Reading edits to a minibinder against a MarR family regulator

The target is a DNA-binding transcriptional regulator of the MarR family, from Micromonosporaceae.

Target sequence: MGLYAESDTRSTLGGEELIDGLSALSRALVGITARTLATLDVEVTLSQYRTLVVLASRGPLRTVDLAAALHVHPSTATRTCDRLVRRDLVARHHRPTDRRVALLTLTEAGKTLVGDVMRHRTEEIRRLVQAVATSPQTTAELITSLVIAADEPTEEQWWHRWDRCAVAP

Starting binder sequence: SPNLTPEQKIDRLVEILNQAHVAGLAYMLGQGAGDPGDEDDQALRRADAAEYERSLRTPAAKLEELMQ

Computed backbone of the complex, before any changes:
């Protein structure tokens, strides 16, 4: 409770600014993934891609365990998996000892897709880091520079744009 | 961290940023899922936002350590 209010004020201020900056950077990094999916001849949504990534790192999984890992409703995970199975990116396997329990795994096509996107995205992140990593004096400056390099508005720019956003009468 | 080469610092930064990306992807998907008229979905959205901010604290701490 009081960890942020009773902490060293200088540390707390730096911590809050850092979290805000990482939130903006996190949004920018998701944008890179979205652009990568659009650039590669791959027709999967971000939700489908996230599902494949979880299976690559944590699979095999039951649908309920996958939903928990994705922080979505079980019905959402089921719908996403059904689409991925139809696309031959995910496979369902029943355990020999209990056919009522189905485990979800990647197919070879699913594994290849995740690998290609992950490599491209990691290369883009590396380019951003290389472009700015030698100059920043503080963590906050580093994060701001990375957000700008990713061609996304900073937190300050976003709120200025929102404030000026025209609304219907 | 004072003993890292520039290339090792870059590799470490890429690793930390990949962690932040995972948190952002989960959060943005949660914002786009569900029925806005469903009160259970709205409660889940608030939980996702709180978890998102907590998940950023680890990469934030790692960045602070790296920049020292």

Every structure and binding outcome here comes from a computed prediction, and none from a measurement.

We need a binder at least as good as the reference, the best design so far, which at first is the starting sequence. Does the E51R variant clear that bar? Yes, it is predicted to match it. On the binder's second helix, E51 rests against target H71. Arginine keeps that contact while bringing its positive charge near target R50. Any repulsion seems too small to matter, and the reference keeps E51.

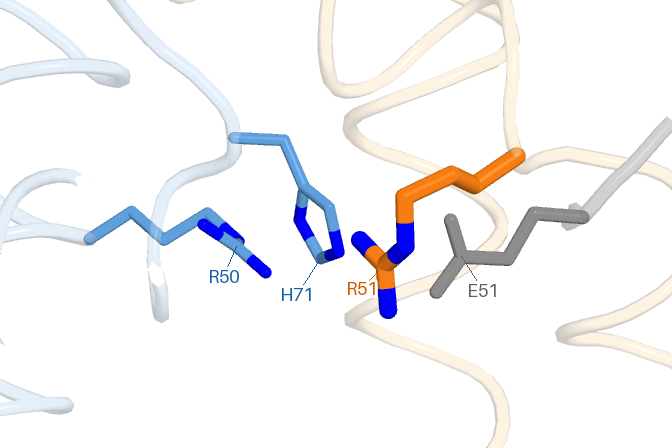
E51R beside target R50 and H71, with the old side chain in gray, the new one in orange and the target's residues in blue. The close-ups each come from a single predicted structure, whose polar contacts are dashed; the text counts only contacts that most of the models share.

If the reference acquires L13F/D41S, which direction does binding move? Downward, the prediction says. Binder L13, on the first helix, lies against target V129 and L142, while D41, on the second, has no consistent partner. The variant cannot be placed reliably on the target, so its contacts are unknown. Phenylalanine may be too bulky for the leucine's place, but the two edits are not tested separately. Both are dropped.

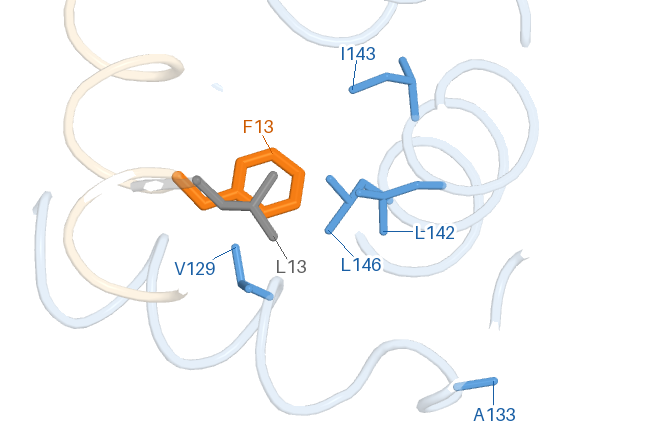
L13F with target V129, A133, L142, I143 and L146.

Does L17S/L25M weaken or strengthen the binder's grip? It weakens the predicted grip greatly. Both leucines belong to the first helix, where L17 meets target I125 and L25 meets target V30, L46 and R50. No dependable bound structure emerges for the variant. A small polar serine in a hydrophobic contact is a plausible cause, though the more flexible methionine may contribute. Both leucines stay.

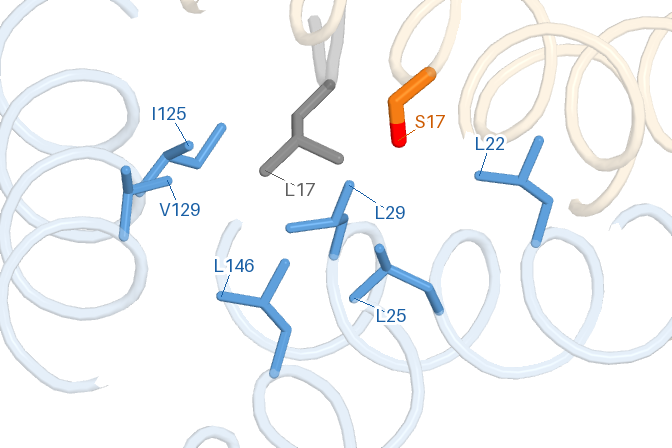
L17S, laid onto the reference's pose, with target L22, L25, L29, I125, V129 and L146.

Does D41N hurt or help binding? Neither, as computed. Binder D41 has no lasting contact with the target, and asparagine only grazes target H73. Removing the charge from such a lightly engaged position seems to change little, and the reference stands.

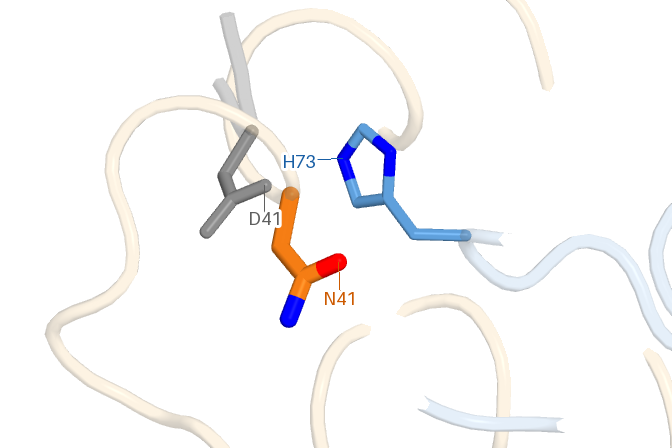
D41N near target H73.

Is the I10E variant at least as good as the reference? Yes, and it is predicted to surpass it. Near the start of the first helix, binder I10 touches target V129. Glutamate instead lies along target R126 and Q130, making a salt bridge to the first and a hydrogen bond to the second. These polar partners probably suit an acid better than a hydrocarbon. Binder D41 also gains a hydrogen bond to target S47. I10E is carried forward.

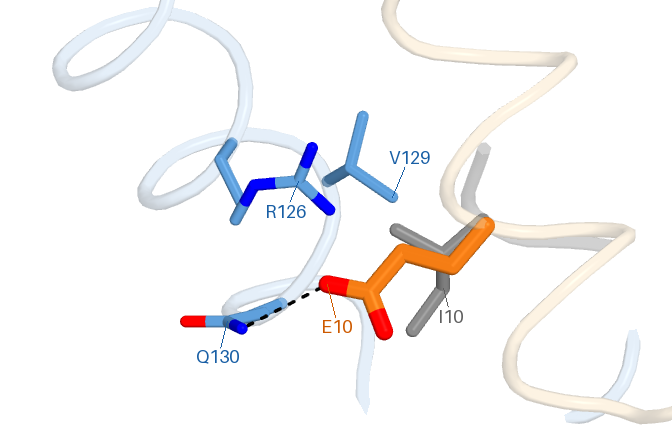
I10E with target R126, V129 and Q130.

Suppose this reference takes on L44T: where does binding go? Probably nowhere, as the prediction stays flat. On the second helix, binder L44 contacts target S47, L70, V72 and T80, whereas the shorter threonine holds none of them. Binder D38 also loses its salt bridge to target R83, and binder D40 its contacts with target T76 and R79. That so much can go suggests these contacts contribute little. The edit is not kept.

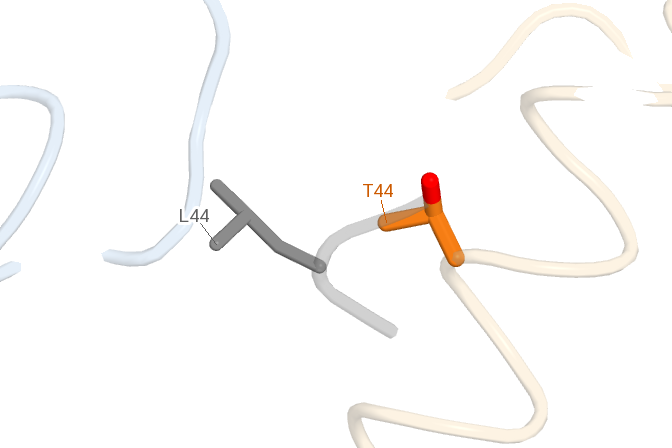
L44T, with the old binder laid onto the new pose and no target residue near enough to draw.

Is the grip weaker or stronger with A20L/G30A? Stronger, as modelled. In the first helix, binder A20 just brushes target S26, but leucine reaches target L22, L25, S26 and L29. Position 30 has no regular partner before or after. Elsewhere, binder L17, M28 and D48 gain contacts with target L29, W158 and H71 respectively, while binder D38 and D40 lose the same contacts as in the previous trial. Filling a leucine-rich patch is the likeliest explanation, although alanine at 30 could also steady the helix, and this trial cannot divide the credit. Both edits join the reference.

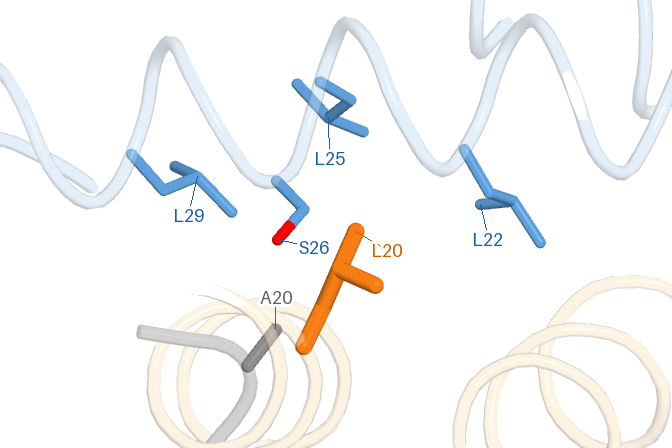
A20L with target L22, L25, S26 and L29.

Would you say V22D hurts or helps? It helps predicted binding. Binder V22, on the first helix, makes no stable contact, while aspartate forms a salt bridge with target R121. An idle hydrophobic position now offers a complementary charge, which probably accounts for the gain, even as binder D48 slips from target H71. V22D is retained.

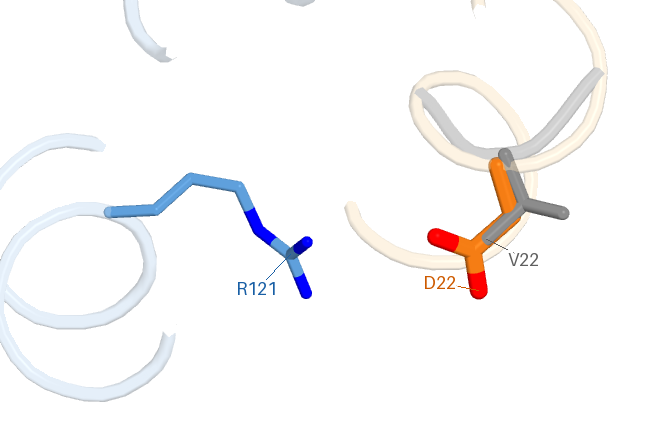
V22D beside target R121.

Does D11G/L13P meet the standard the reference sets? No, it is predicted to fall far short. Binder D11 forms a salt bridge with target R126, and binder L13 sits against target V129 and L142. The variant's position on the target is too uncertain to assign contacts. Glycine removes the charged side chain, proline lacks the backbone hydrogen a helix needs, and both tend to destabilize helices. Either could damage the first helix, and neither is adopted.

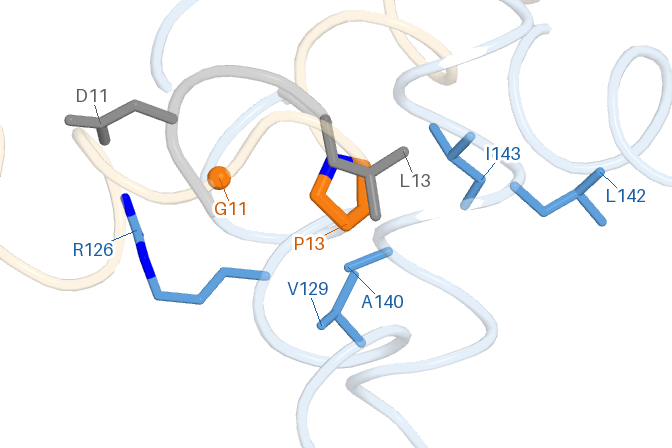
D11G/L13P with target R126, V129, A140, L142 and I143.

Which way does binding move if the reference gains D48A? Upward, by prediction. On the second helix, binder D48 only skims target H71, whereas alanine settles against it. Binder L44 gains contacts with target H71 and V72, and binder E51 a hydrogen bond to H71, although binder L56 leaves target L22. A small, uncharged, helix-friendly residue may let this stretch fit the target loop more closely. D48A enters the reference.

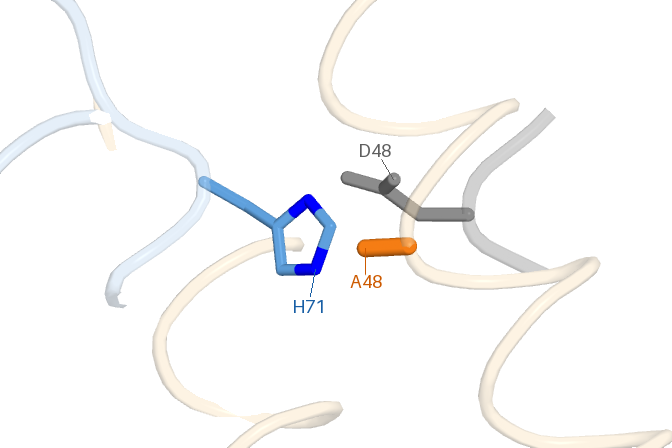
D48A beside target H71.

Does E64I loosen or tighten the binder's hold? Neither, the computed hold is essentially unchanged. Late in the second helix, binder E64 touches target L18 and T139 and hydrogen bonds to the latter. Isoleucine keeps only the L18 contact. Meanwhile binder Y52 gains a hydrogen bond to the backbone of target S23 and a contact with S26, and binder M28 loses target W158 and W162. The gains and losses may offset each other. E64 remains.

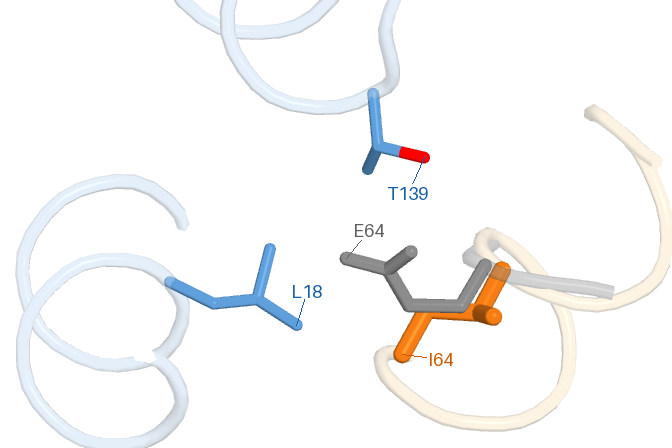
E64I with target L18 and T139.

Is D22Y/L29F a help or a hindrance? It is predicted to be neither. At binder position 22, tyrosine exchanges the salt bridge for a hydrogen bond to target R121 and lies against R121 and V53. At binder position 29, late in the first helix, phenylalanine keeps target S47, R50 and W162 but swaps L46 for L70 and V72. The backbones of binder L20 and G24 gain hydrogen bonds to target S26. However, binder H21 loses its packing with target T33 and its hydrogen bond to R121, and binder M28 loses target R27. The rings appear to rearrange the interface without improving it, though one edit could mask the other. The reference is unchanged.

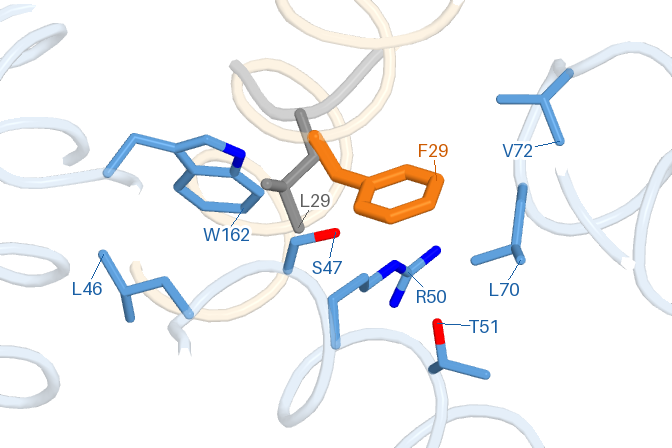
L29F with target L46, S47, R50, L70, V72 and W162.

Can the L29V variant equal the reference? Yes, and its predicted binding is better. Valine preserves binder L29's contacts with target L46, S47 and R50 but gives up W162. Binder M28 also parts from target W158 and W162, and binder E51 loses its hydrogen bond to target H71. These losses do not explain the improvement. L29V is carried forward.

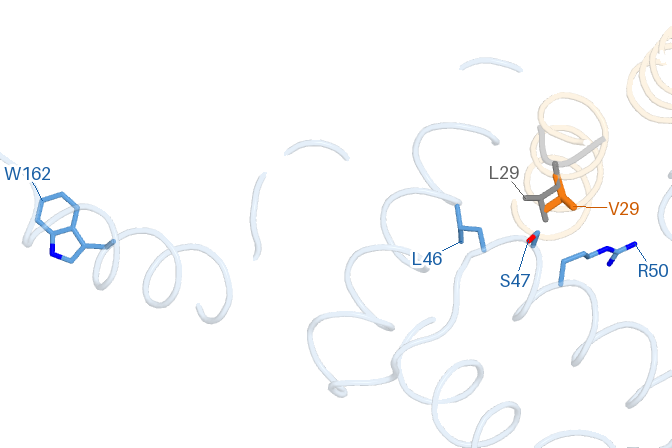
L29V with target L46, S47, R50 and W162.

With P59L added, does binding rise or fall? It is expected to rise. Binder P59 sits within the second helix with no persistent target contact, and leucine makes only a glancing one with target L22. Binder L20 and L56 gain target L29 and L22 respectively, and binder E51 recovers its hydrogen bond to target H71, while binder L17 loses target L25. Since the new side chain touches so little, the benefit may come from relieving the helix of a proline. The reference takes P59L.

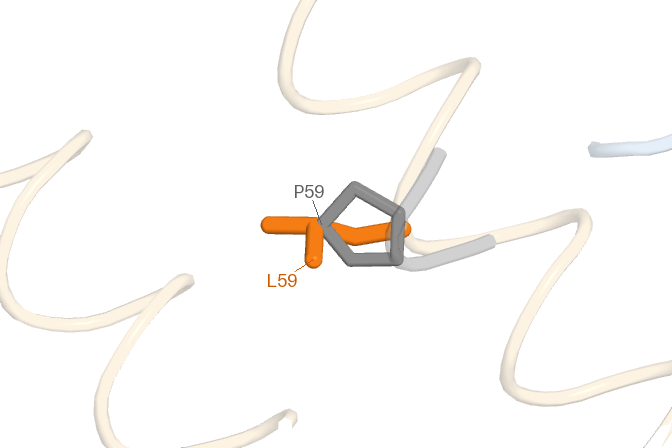
P59L, with no target residue close enough to be drawn.

Does Y52F strengthen the grip or weaken it? Neither, the modelled grip is about the same. On the second helix, binder Y52 hydrogen bonds to target S23 and S26. Phenylalanine lacks the hydroxyl and scarcely reaches either serine. Those bonds may bring little net benefit, perhaps because water can satisfy the same groups. Y52 stays.

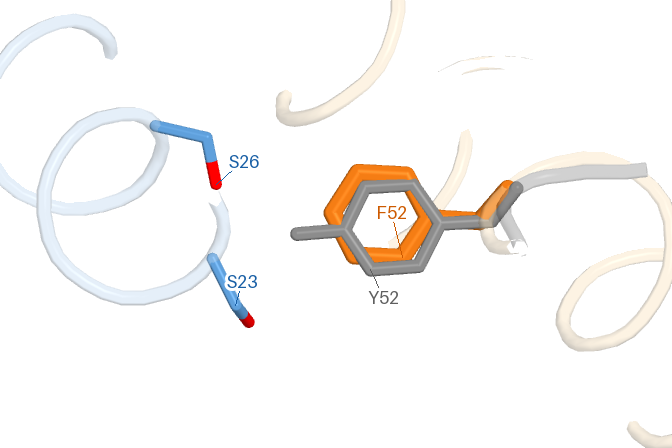
Y52F with target S23 and S26.

Does V29I help or hurt? Neither, according to the prediction. Binder V29 now contacts target S47 and R50, and isoleucine adds L46 to no evident advantage. Valine and isoleucine both branch next to the backbone, unlike leucine, so shape may matter more than size here. The reference keeps V29.

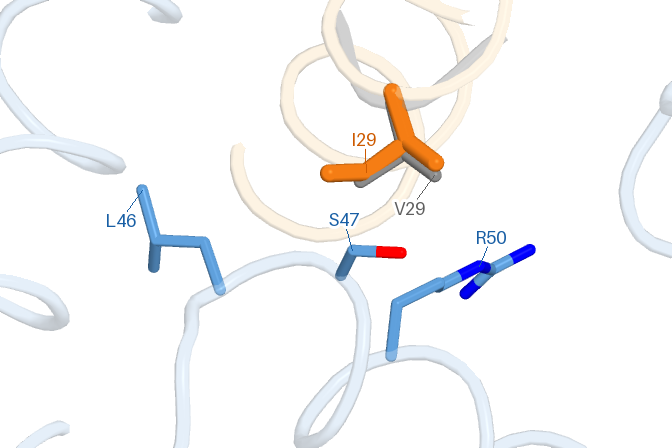
V29I with target L46, S47 and R50.

The best design overall carries I10E/A20L/V22D/L29V/G30A/D48A/P59L. It is predicted to bind far better than the starting sequence, with a confidently modelled interface.

Its sequence: SPNLTPEQKEDRLVEILNQLHDAGLAYMVAQGAGDPGDEDDQALRRAAAAEYERSLRTLAAKLEELMQ

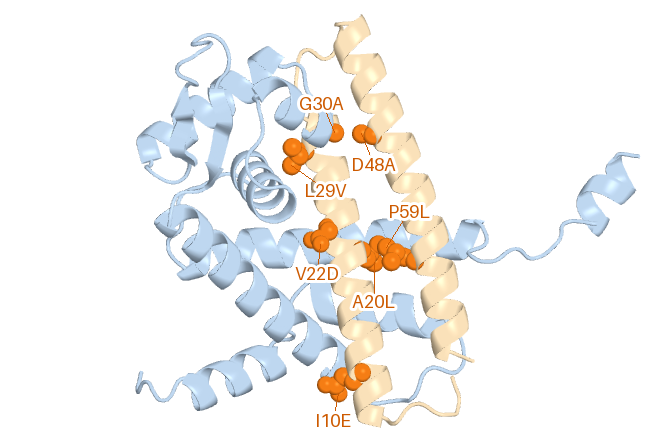
The whole final complex, with the target in pale blue, the binder in pale orange and the side chains that differ from the start as orange spheres.

The predictions favor a first helix with a broad hydrophobic face. Binder L13, V14 and L17 cover target I125, V129, L142 and L146, binder L20 fills the patch around target L22, L25 and L29, and binder L25 and M28 meet target V30. At binder position 29, valine is preferred to leucine, and isoleucine serves about as well as valine. Alongside this face they favor acids opposite the target's arginines, with binder E10 and D11 at R126 and binder D22 at R121, where binder N18 and H21 add hydrogen bonds.

On the second helix, the predictions favor a small neutral residue at 48, facing target H71, and leucine over proline at 59. Binder L56, A60, L63 and M67 extend the packing over target L18, L22, T139 and I143, though no trial tests them. Binder positions 41, 44, 51, 52 and 64 tolerate the single edits tried. What the predictions disfavor, judging from paired edits only, is disturbing the first helix's contact face, especially with a bulky ring or proline at 13, glycine at 11 or a small polar residue at 17.